Changing a nanobody against a DUF4258 domain-containing protein, one step at a time

The target is a DUF4258 domain-containing protein from Parvibaculum sp.

Target sequence: MMGKPLLFTRHARTVMEERSIPEEWVTMTTARPDHLEHDPAQKGAFRAFLRIPAFGNRVLRVVYYEELDTCRVITVFFDRGARRKGLAT

Starting nanobody, with both chains numbered sequentially from their first residue: QVQLQESGGGLVQPGGSLRLSCAASGSTISLYNMGWYRQPPGKQREWVATITLTGSTVYADSVKGRFAISRDNAKNTVYLQMNDLKPEDTAVYYCNAWRPSSLSWGQGTQVTVSS

A model of the two together, with the target as the first chain:
């Protein structure tokens, strides 16, 4: 859900560094997603999607667990399928 | 490591304005995303606004257009300007400071909007 502070797993931080994904894009994706859904593969997790104009309008997917006071980000990546389906328009 | 203290709460009539302050110590807020949250009587704490370390802002729908979050890194302080206040805005308001590895909350300041 929107607005909760983000904590990052070591995996998420590693992926963000390797893929040059700024923390700000992740923050905006979880705060004001273009599309939000439950993750079908991970019980209790969510997928948030946001189009990133600064990066060719690619769609960023953020996968996270919602906790009481925070959201724990598990992974992030650019989702070509979500872009093709127009989920973040 | 960062310690936060809110101030500026009080009693105000509907339609009025208040400015909340969140003073930080122990570290510089330039390293943190900052947020405002509120806990209405008998309800769970809810998000109000966020200002990122680069200055981007985002608001909950219920306050958009009425509230403005800002930061002054030189004074190590974050503000919440609240305009056109409504009884529904009555709550204890909290600020926080967060980054990937840490989260700190303030103590809260009471805002009461009542005739």
């Amino acid at each position: 859900m929107m607005g909760k502070p983000l904590l990052f797993t070591r995996h998420a931080r590693t992926v963000m560094e390797e893929r040059s994904i700024p923390e700000e894009w992740v923050t905006m994706t979880t705060a004001r997603p273009d599309h939000l859904e439950h993750d079908p593969a991970q019980k209790g997790a969510f997928r948030a999607f946001l189009r990133i104009p600064a990066f060719g309008n690619r769609v960023l997917r953020v996968v996270y667990y919602e906790e009481l006071d925070t959201c724990r980000v598990i992974t992030v990546f650019f989702d070509r399928g979500a872009r093709r389906k127009g989920l973040a328009t | 490591q960062v310690q936060l203290q809110e101030s500026g709460g009080g009693l105000v009539q509907p339609g009025g304005s208040l400015r909340l302050s969140c003073a930080a110590s122990g570290s510089t807020i330039s390293l943190y995303n900052m947020g405002w949250y509120r806990q209405p009587p008998g309800k769970q704490r809810e998000w109000v606004a966020t200002i990122t370390l680069t200055g981007s802002t985002v608001y909950a729908d219920s306050v958009k257009g009425r509230f403005a979050i800002s930061r002054d890194n030189a004074k190590n302080t974050v503000y919440l300007q609240m305009n056109d206040l409504k009884p529904e805005d009555t709550a204890v308001y909290y600020c926080n400071a967060w980054r990937p590895s840490s989260l700190s909350w303030g103590q809260g300041t009471q805002v009461t909007v009542s005739s």

The structures and the outcomes below are all computed predictions of interface quality, and no experiment stands behind them.

Leu103 lies in CDR3 of the nanobody. What happens if this aliphatic side chain becomes a larger, aromatic one, through Leu103Phe? The variant is predicted to bind worse than the parent sequence, which here is the starting design, so the parent stays as it was. In the parent, Leu103 rests against the target's Pro5. With Phe103, the model no longer settles on a convincing placement of the nanobody, so there are no new contacts to read. A plausible reason is that the space beside Pro5 suits leucine's size better than a bulkier ring.

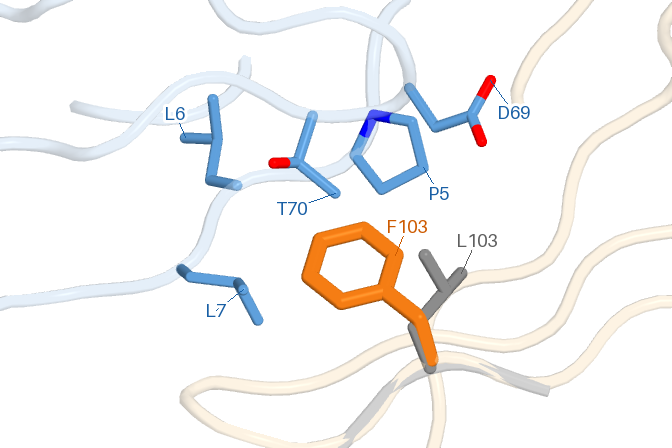
Leu103Phe laid onto the earlier design's pose, with the old side chain in gray, the new one in orange and the target's Pro5, Leu6, Leu7, Asp69 and Thr70 in blue. Dashes in these pictures mark polar contacts in a single prediction; the text counts only contacts that most of the models share.

Arg99 is also in CDR3. What does Arg99Gln do, keeping a long polar side chain but removing its positive charge? It is predicted to bind worse, and the parent sequence is kept. Arg99 makes only slight contact with the target's Leu6 and Leu7, and the glutamine variant has no reliable modelled position on the target. Such a light contact does not explain the loss.

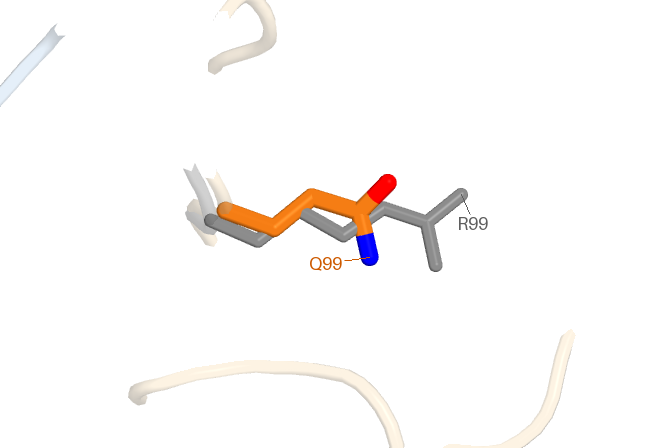
Arg99Gln in close-up, with no target residue close enough to be drawn.

Next to it is Pro100, a rigid residue in the same loop. What if it gives way to the smallest residue of all, in Pro100Gly? This replacement is predicted to bind better and becomes the new parent sequence. Pro100 shares a backbone-to-backbone hydrogen bond with the target's Phe8 and touches Phe8 and Glu23. Gly100 gives those up and makes a hydrogen bond from its own backbone to Glu23. The count of contacts does not favor glycine, so the gain may come from a more flexible loop, though the model does not show this directly.

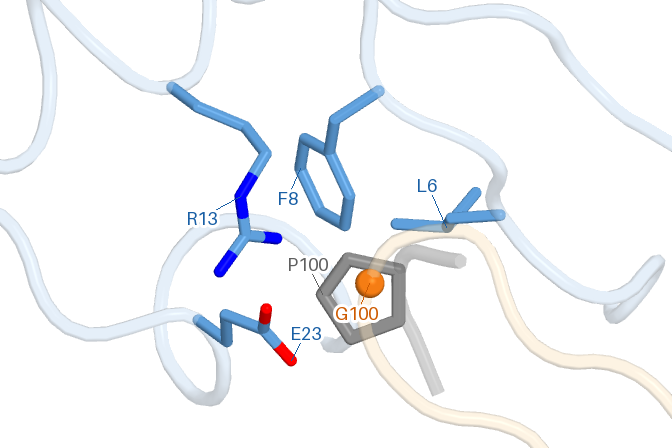
Pro100Gly in close-up, with the target's Leu6, Phe8, Arg13 and Glu23.

Thr52 sits in CDR2. Starting from the glycine-bearing parent, what does Thr52Leu do by trading a small hydroxyl-bearing side chain for a greasy one? It is predicted to bind worse, and the parent sequence does not change. Thr52 had a hydrogen bond to the target's Glu24 as well as direct contact with it. Leu52 still touches Glu24 and adds Thr27, but it cannot make a side-chain hydrogen bond. Losing that polar link to a charged residue probably outweighs the extra contact in this setting.

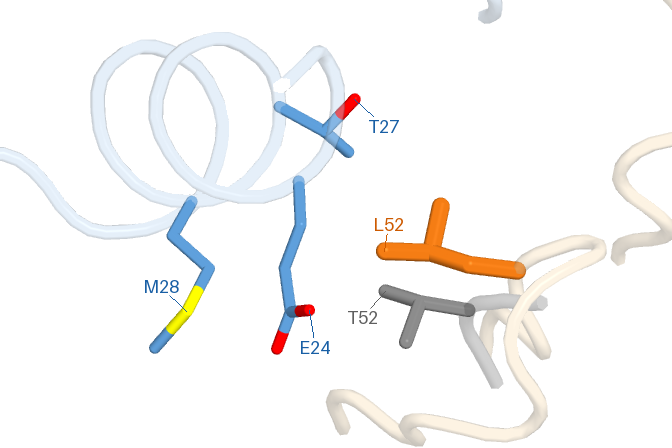
Thr52Leu in close-up, with the target's Glu24, Thr27 and Met28.

Could the same position take a different polar side chain? Thr52Asn replaces the hydroxyl with an amide. The variant is predicted to bind far worse, so Thr52 remains in the parent sequence. The threonine's contacts with Glu24 have no counterpart here, because the model finds no trustworthy arrangement for the asparagine variant. Asparagine can also form hydrogen bonds, so polarity alone does not account for the result, and the contacts leave its size unexplained.

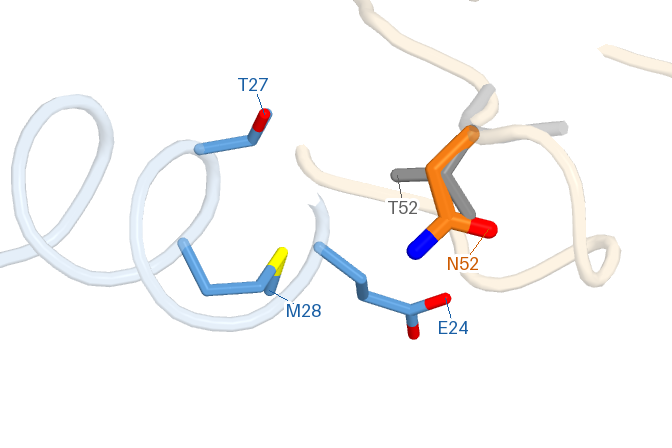
Thr52Asn laid onto the earlier design's pose, with the target's Glu24, Thr27 and Met28.

Two neighbors in CDR3 now change together. What is the effect of Arg99Ser/Gly100Trp, which shortens one side chain and puts a large aromatic one beside it? The pair is predicted to bind better and becomes the new parent sequence. Arg99 had grazed the target's Glu23, while Ser99 forms a hydrogen bond to it. Gly100 had only its backbone hydrogen bond to Glu23. Trp100 keeps that bond, regains the backbone pairing with Phe8, and lies against Phe8, Arg13 and Met16. In exchange, the nanobody's Tyr59 and Asp61 lose their links to the target's Arg32. The broad tryptophan surface probably helps, but the two replacements came together, so the gain cannot be divided between them.

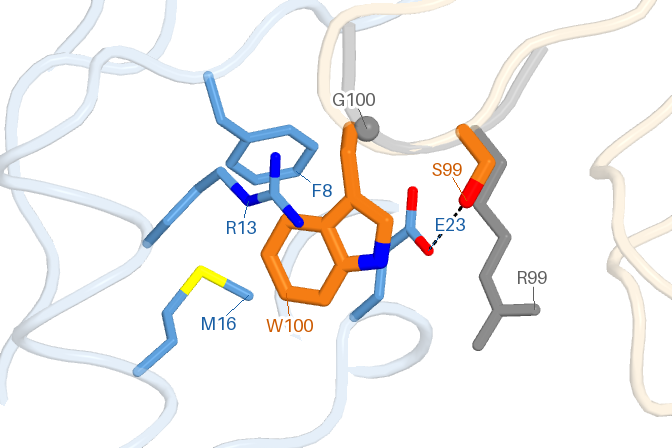
Arg99Ser/Gly100Trp in close-up, with the target's Phe8, Arg13, Met16 and Glu23.

With that loop in place, can Leu103 carry a charge? Leu103Arg puts a long, positive side chain at this CDR3 position. It is predicted to bind far worse, and the parent sequence keeps its leucine. Leu103 is in contact with the target's Pro5, and the arginine variant has no dependable modelled interface. A charged group is likely a poor substitute for a greasy one against proline.

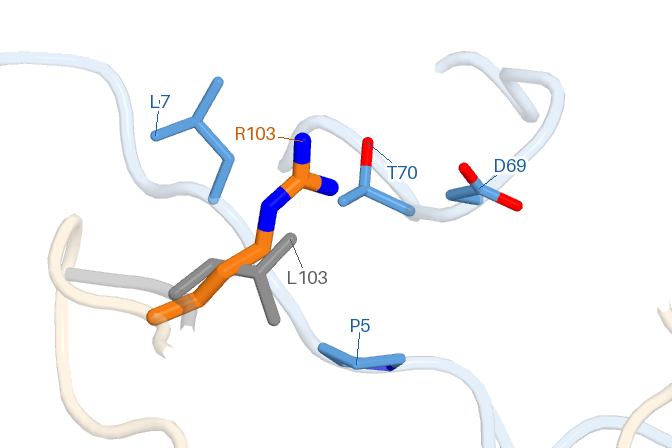
Leu103Arg in close-up, with the target's Pro5, Leu7, Asp69 and Thr70.

What if two small polar residues both lose their hydroxyls? Thr50Ala/Ser101Ala trims one position in CDR2 and one in CDR3. The double variant is predicted to bind far worse, and neither replacement is carried forward. Thr50 only brushes the target's Gly3, and Ser101 does little more with Leu7 and Arg13, yet the model loses its confident placement altogether. Contacts this light do not explain so large a drop, and this step cannot say which replacement is responsible.

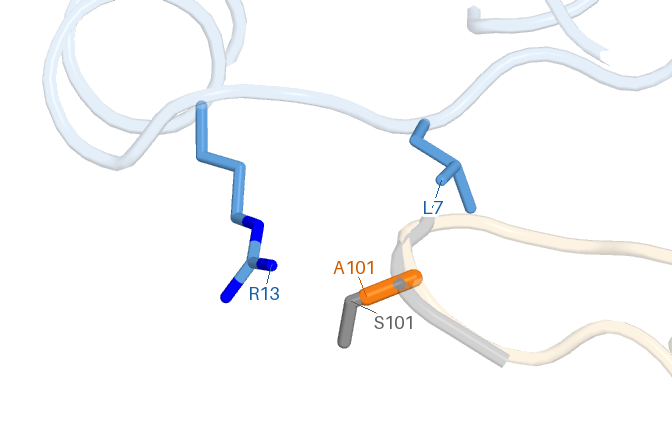
Ser101Ala, one of the two replacements, in close-up with the target's Leu7 and Arg13.

Ser101 can also be examined alone. What does Ser101Ile do, with a bulky greasy side chain in the middle of CDR3? It is predicted to bind far worse, and the parent sequence is retained. The serine's light contact with Leu7 and Arg13 shrinks to a light contact with Arg13 only. Isoleucine may simply be too large or too greasy here, since its added bulk earns no new contact.

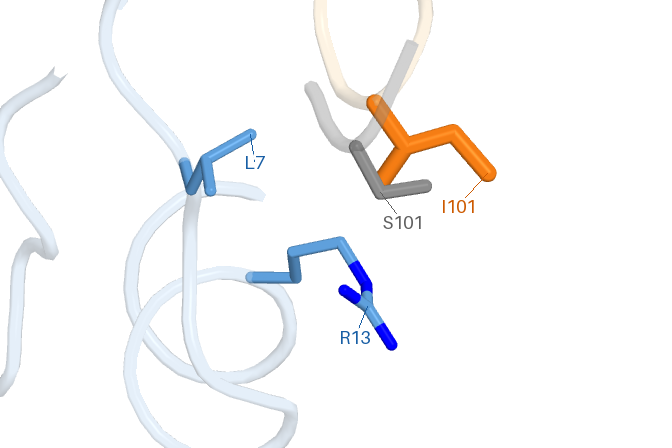
Ser101Ile in close-up, with the target's Leu7 and Arg13.

What about going the other way, to no side chain at all, with Ser101Gly? This variant is predicted to bind worse, and Ser101 stays in the parent sequence. Gly101 itself lightly meets Leu6, Leu7, Phe8 and Arg13, slightly more of the target than serine did. Elsewhere the interface rearranges: Thr50 and Thr52 gain hydrogen bonds to Gly3's backbone and to Glu24, and Trp100 reaches Glu23, while Asn33 loses its hydrogen bond to Glu23, Tyr37 loses its bond to Gly3's backbone, and Trp47 leaves Met1. These gains and losses do not settle why the prediction falls.

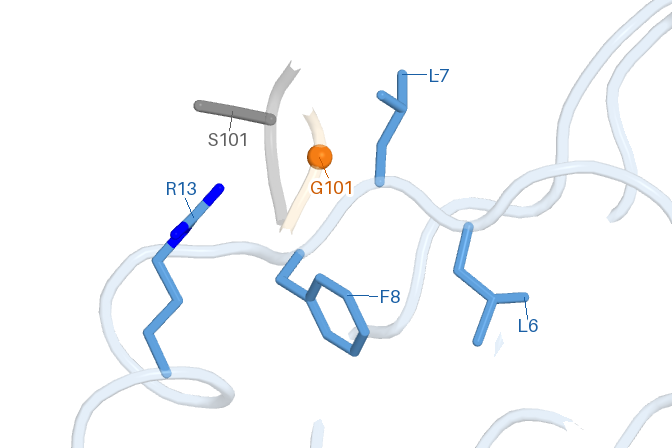
Ser101Gly in close-up, with the target's Leu6, Leu7, Phe8 and Arg13.

Leu53 lies in CDR2. What happens when Leu53Arg exchanges a greasy side chain for a positively charged one? The replacement is predicted to bind better, and it joins the parent sequence. Leu53 had little to do with the target's Glu23, whereas Arg53 forms a salt bridge with it. Asp61 also regains its salt bridge with Arg32, and Trp47 touches Ala31, though Thr52 loses its closer contact with Glu24 and Trp100 its backbone hydrogen bond to Glu23. Opposite charges meeting at Glu23 are the likely benefit.

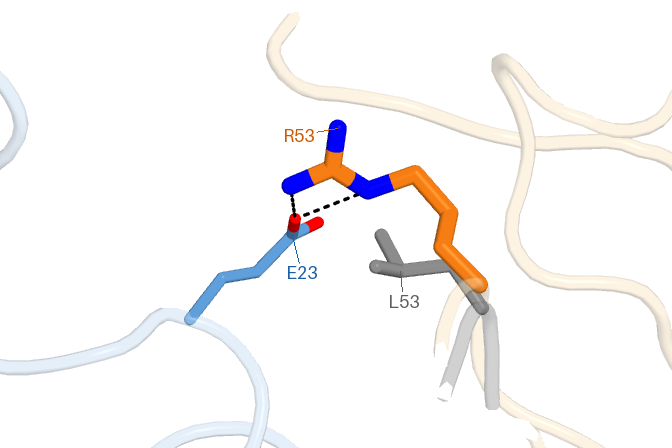
Leu53Arg in close-up, with the target's Glu23.

Tyr59 is at the end of CDR2. Does it matter if its aromatic ring is replaced by a charged chain, in Tyr59Arg? The variant is predicted to bind about as well as the parent sequence, which therefore stands. Both residues make the same contact, a hydrogen bond from the nanobody's own backbone to the target's Arg32. Since the side chain takes no part in that bond, a near-neutral result is understandable.

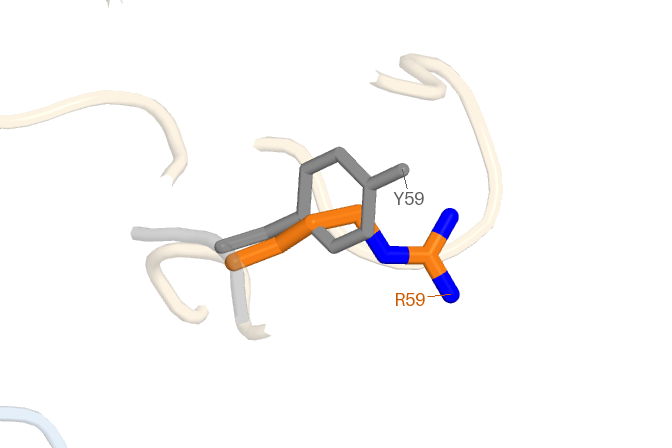
Tyr59Arg in close-up, with no target residue close enough to be drawn.

Asn96 is at the start of CDR3. What does Asn96Asp do, a change of almost no size that adds a negative charge? It is predicted to bind far worse, and the parent sequence is left alone. Asn96 has only a marginal contact with the target's Pro5, and the aspartate variant yields no firm modelled complex. The new charge may be unwelcome, but the contact with Pro5 does not show why.

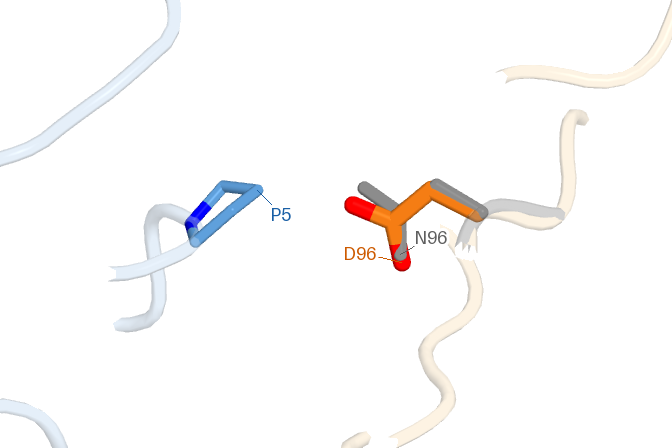
Asn96Asp laid onto the earlier design's pose, with the target's Pro5.

Would an aromatic side chain serve at position 53 in CDR2 in place of the arginine? Arg53Tyr tests this. The outcome is predicted to be far worse, and Arg53 is kept in the parent sequence. Arg53's salt bridge with Glu23 disappears, leaving Tyr53 with only faint contact with Glu23 and Glu24. Tyrosine has no positive charge to offer these acidic residues, which probably accounts for much of the loss.

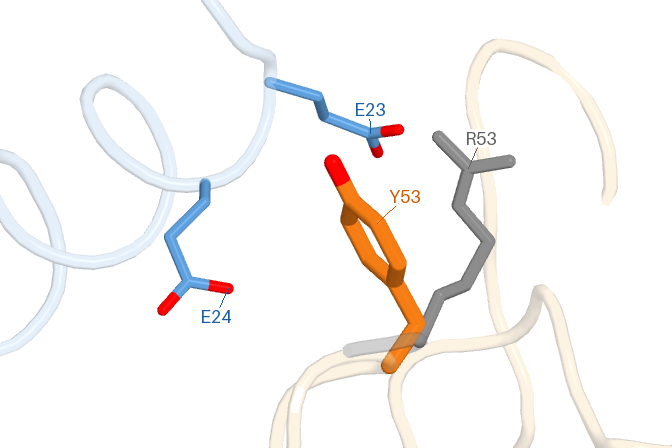
Arg53Tyr in close-up, with the target's Glu23 and Glu24.

Ser99 precedes the tryptophan in CDR3. What if it becomes a rigid residue, in Ser99Pro? The variant is predicted to bind far worse, so the parent sequence holds on to its serine. Ser99 now has just a slight contact with Glu23, and with proline the model cannot place the nanobody with any assurance. Proline restricts the backbone, which may keep the loop from its preferred shape.

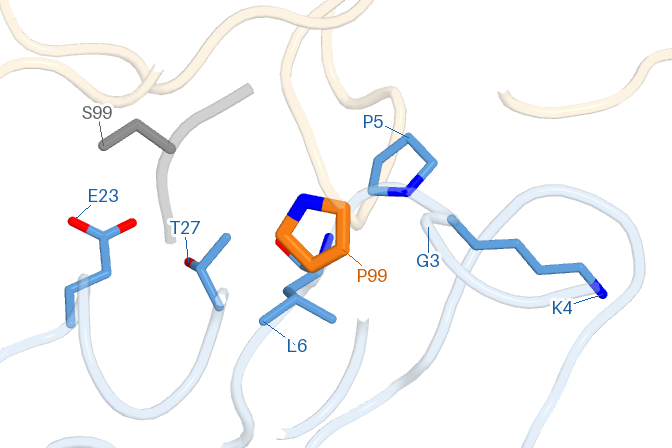
Ser99Pro laid onto the earlier design's pose, with the target's Gly3, Lys4, Pro5, Leu6, Glu23 and Thr27.

Does position 100 in CDR3 need an aromatic residue, or would any greasy one do? Trp100Leu is predicted to bind worse, and the parent sequence keeps its tryptophan. Leu100 still touches Phe8 and Met16 and adds Glu23, but contact with Arg13 and the backbone pairing with Phe8 are gone. Further off, Tyr37 shifts its hydrogen bond from Gly3's backbone to Asp69's, Thr50 gains one to Gly3's backbone, Trp47 leaves Ala31, and Asp61 loses its salt bridge with Arg32. Leucine's smaller surface is a reasonable explanation for part of the drop.

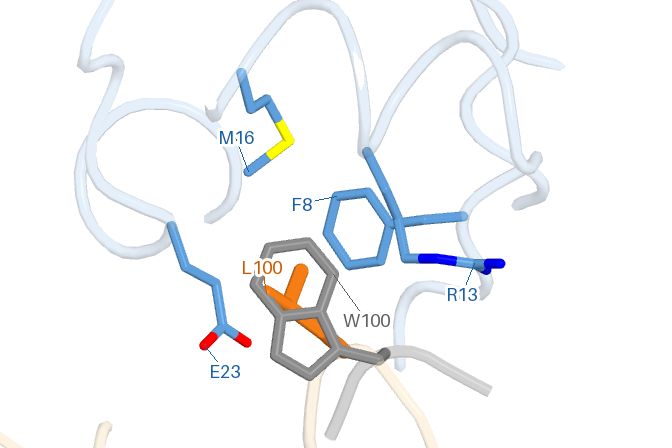
Trp100Leu in close-up, with the target's Phe8, Arg13, Met16 and Glu23.

Thr52Leu can be asked again in CDR2, now that Arg53, Ser99 and Trp100 surround it. In this setting it is predicted to bind better, and it enters the parent sequence. Thr52 no longer has its hydrogen bond to Glu24 and only skims Glu24, Thr27 and Met28. Leu52 makes fuller contact with Glu24 and Thr27, though Val58 lets go of Ala31. With no hydrogen bond left to sacrifice, leucine's larger surface can plausibly be a net gain.

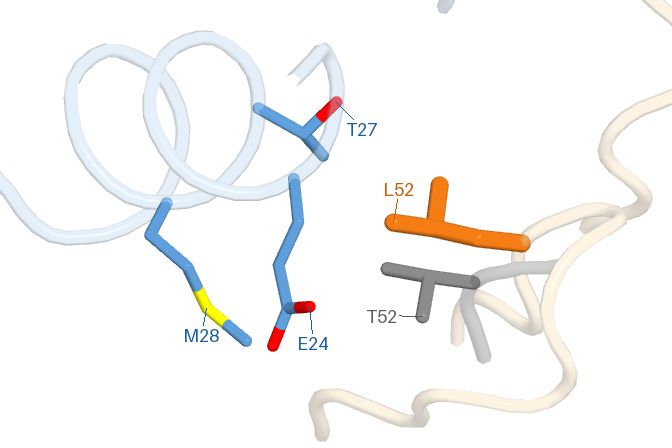
Thr52Leu in close-up, with the target's Glu24, Thr27 and Met28.

What if position 59 in CDR2 has no side chain at all? Tyr59Gly is predicted to bind better and is carried into the parent sequence. Gly59 makes the same backbone hydrogen bond to Arg32 that tyrosine made. That fits a side chain that is not needed here, but the unchanged contact does not explain why glycine should be an improvement.

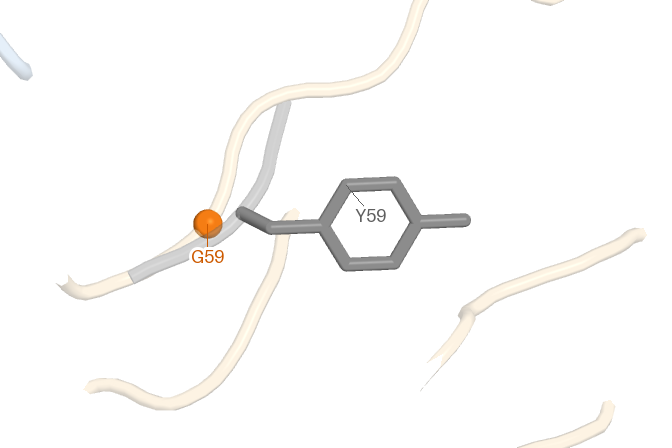
Tyr59Gly in close-up, with no target residue close enough to be drawn.

The overall best design is this last parent sequence. It differs from the start by Thr52Leu/Leu53Arg/Tyr59Gly/Arg99Ser/Pro100Trp and is predicted to bind far better than the starting nanobody, with a confident modelled interface.

Final nanobody: QVQLQESGGGLVQPGGSLRLSCAASGSTISLYNMGWYRQPPGKQREWVATILRTGSTVGADSVKGRFAISRDNAKNTVYLQMNDLKPEDTAVYYCNAWSWSSLSWGQGTQVTVSS

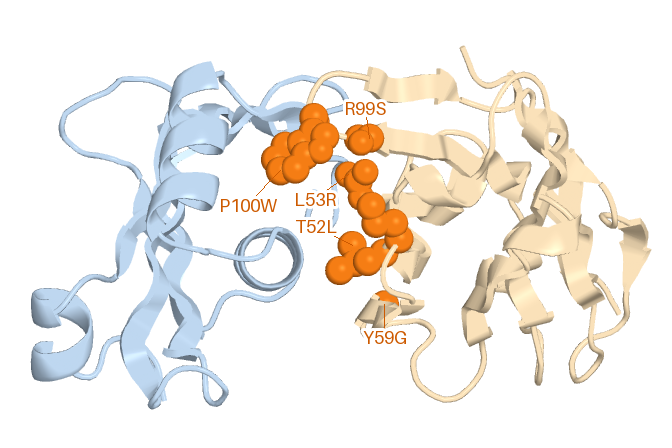
The whole final complex, with the target in pale blue, the nanobody in pale orange and the side chains that differ from the start as orange spheres.

What does this target want from a binder? The predictions favor a CDR3 that lies against its greasy surface and a CDR2 that answers its acidic helix. At position 100, they favor a broad aromatic side chain touching Phe8, Arg13 and Met16. Leucine is predicted to be worse there, while tryptophan's advantage over glycine was seen only together with Arg99Ser. At position 103, leucine suits Pro5, and both phenylalanine and arginine are best avoided.

At position 53, a positive charge facing Glu23 is favored over leucine or tyrosine. Position 52 depends on its surroundings: threonine is preferred while it holds a hydrogen bond to Glu24, and leucine once that bond is gone. Asparagine fared badly in the one setting where it was tried. Position 59 contributes through its backbone, so its side chain is open to change, with glycine favored.

Some CDR3 positions are sensitive despite touching little. Serine is favored at 101 over isoleucine and glycine, and asparagine at 96 over aspartate. At 99, serine is favored over proline, though its gain over arginine came only alongside the tryptophan. The final model also relies on Arg45 facing Asp69, Asp61 facing Arg32, and Trp47 and Trp98 against the target's Met1 to Leu6 stretch. None of these four was varied, so keeping them is a cautious choice rather than a tested lesson.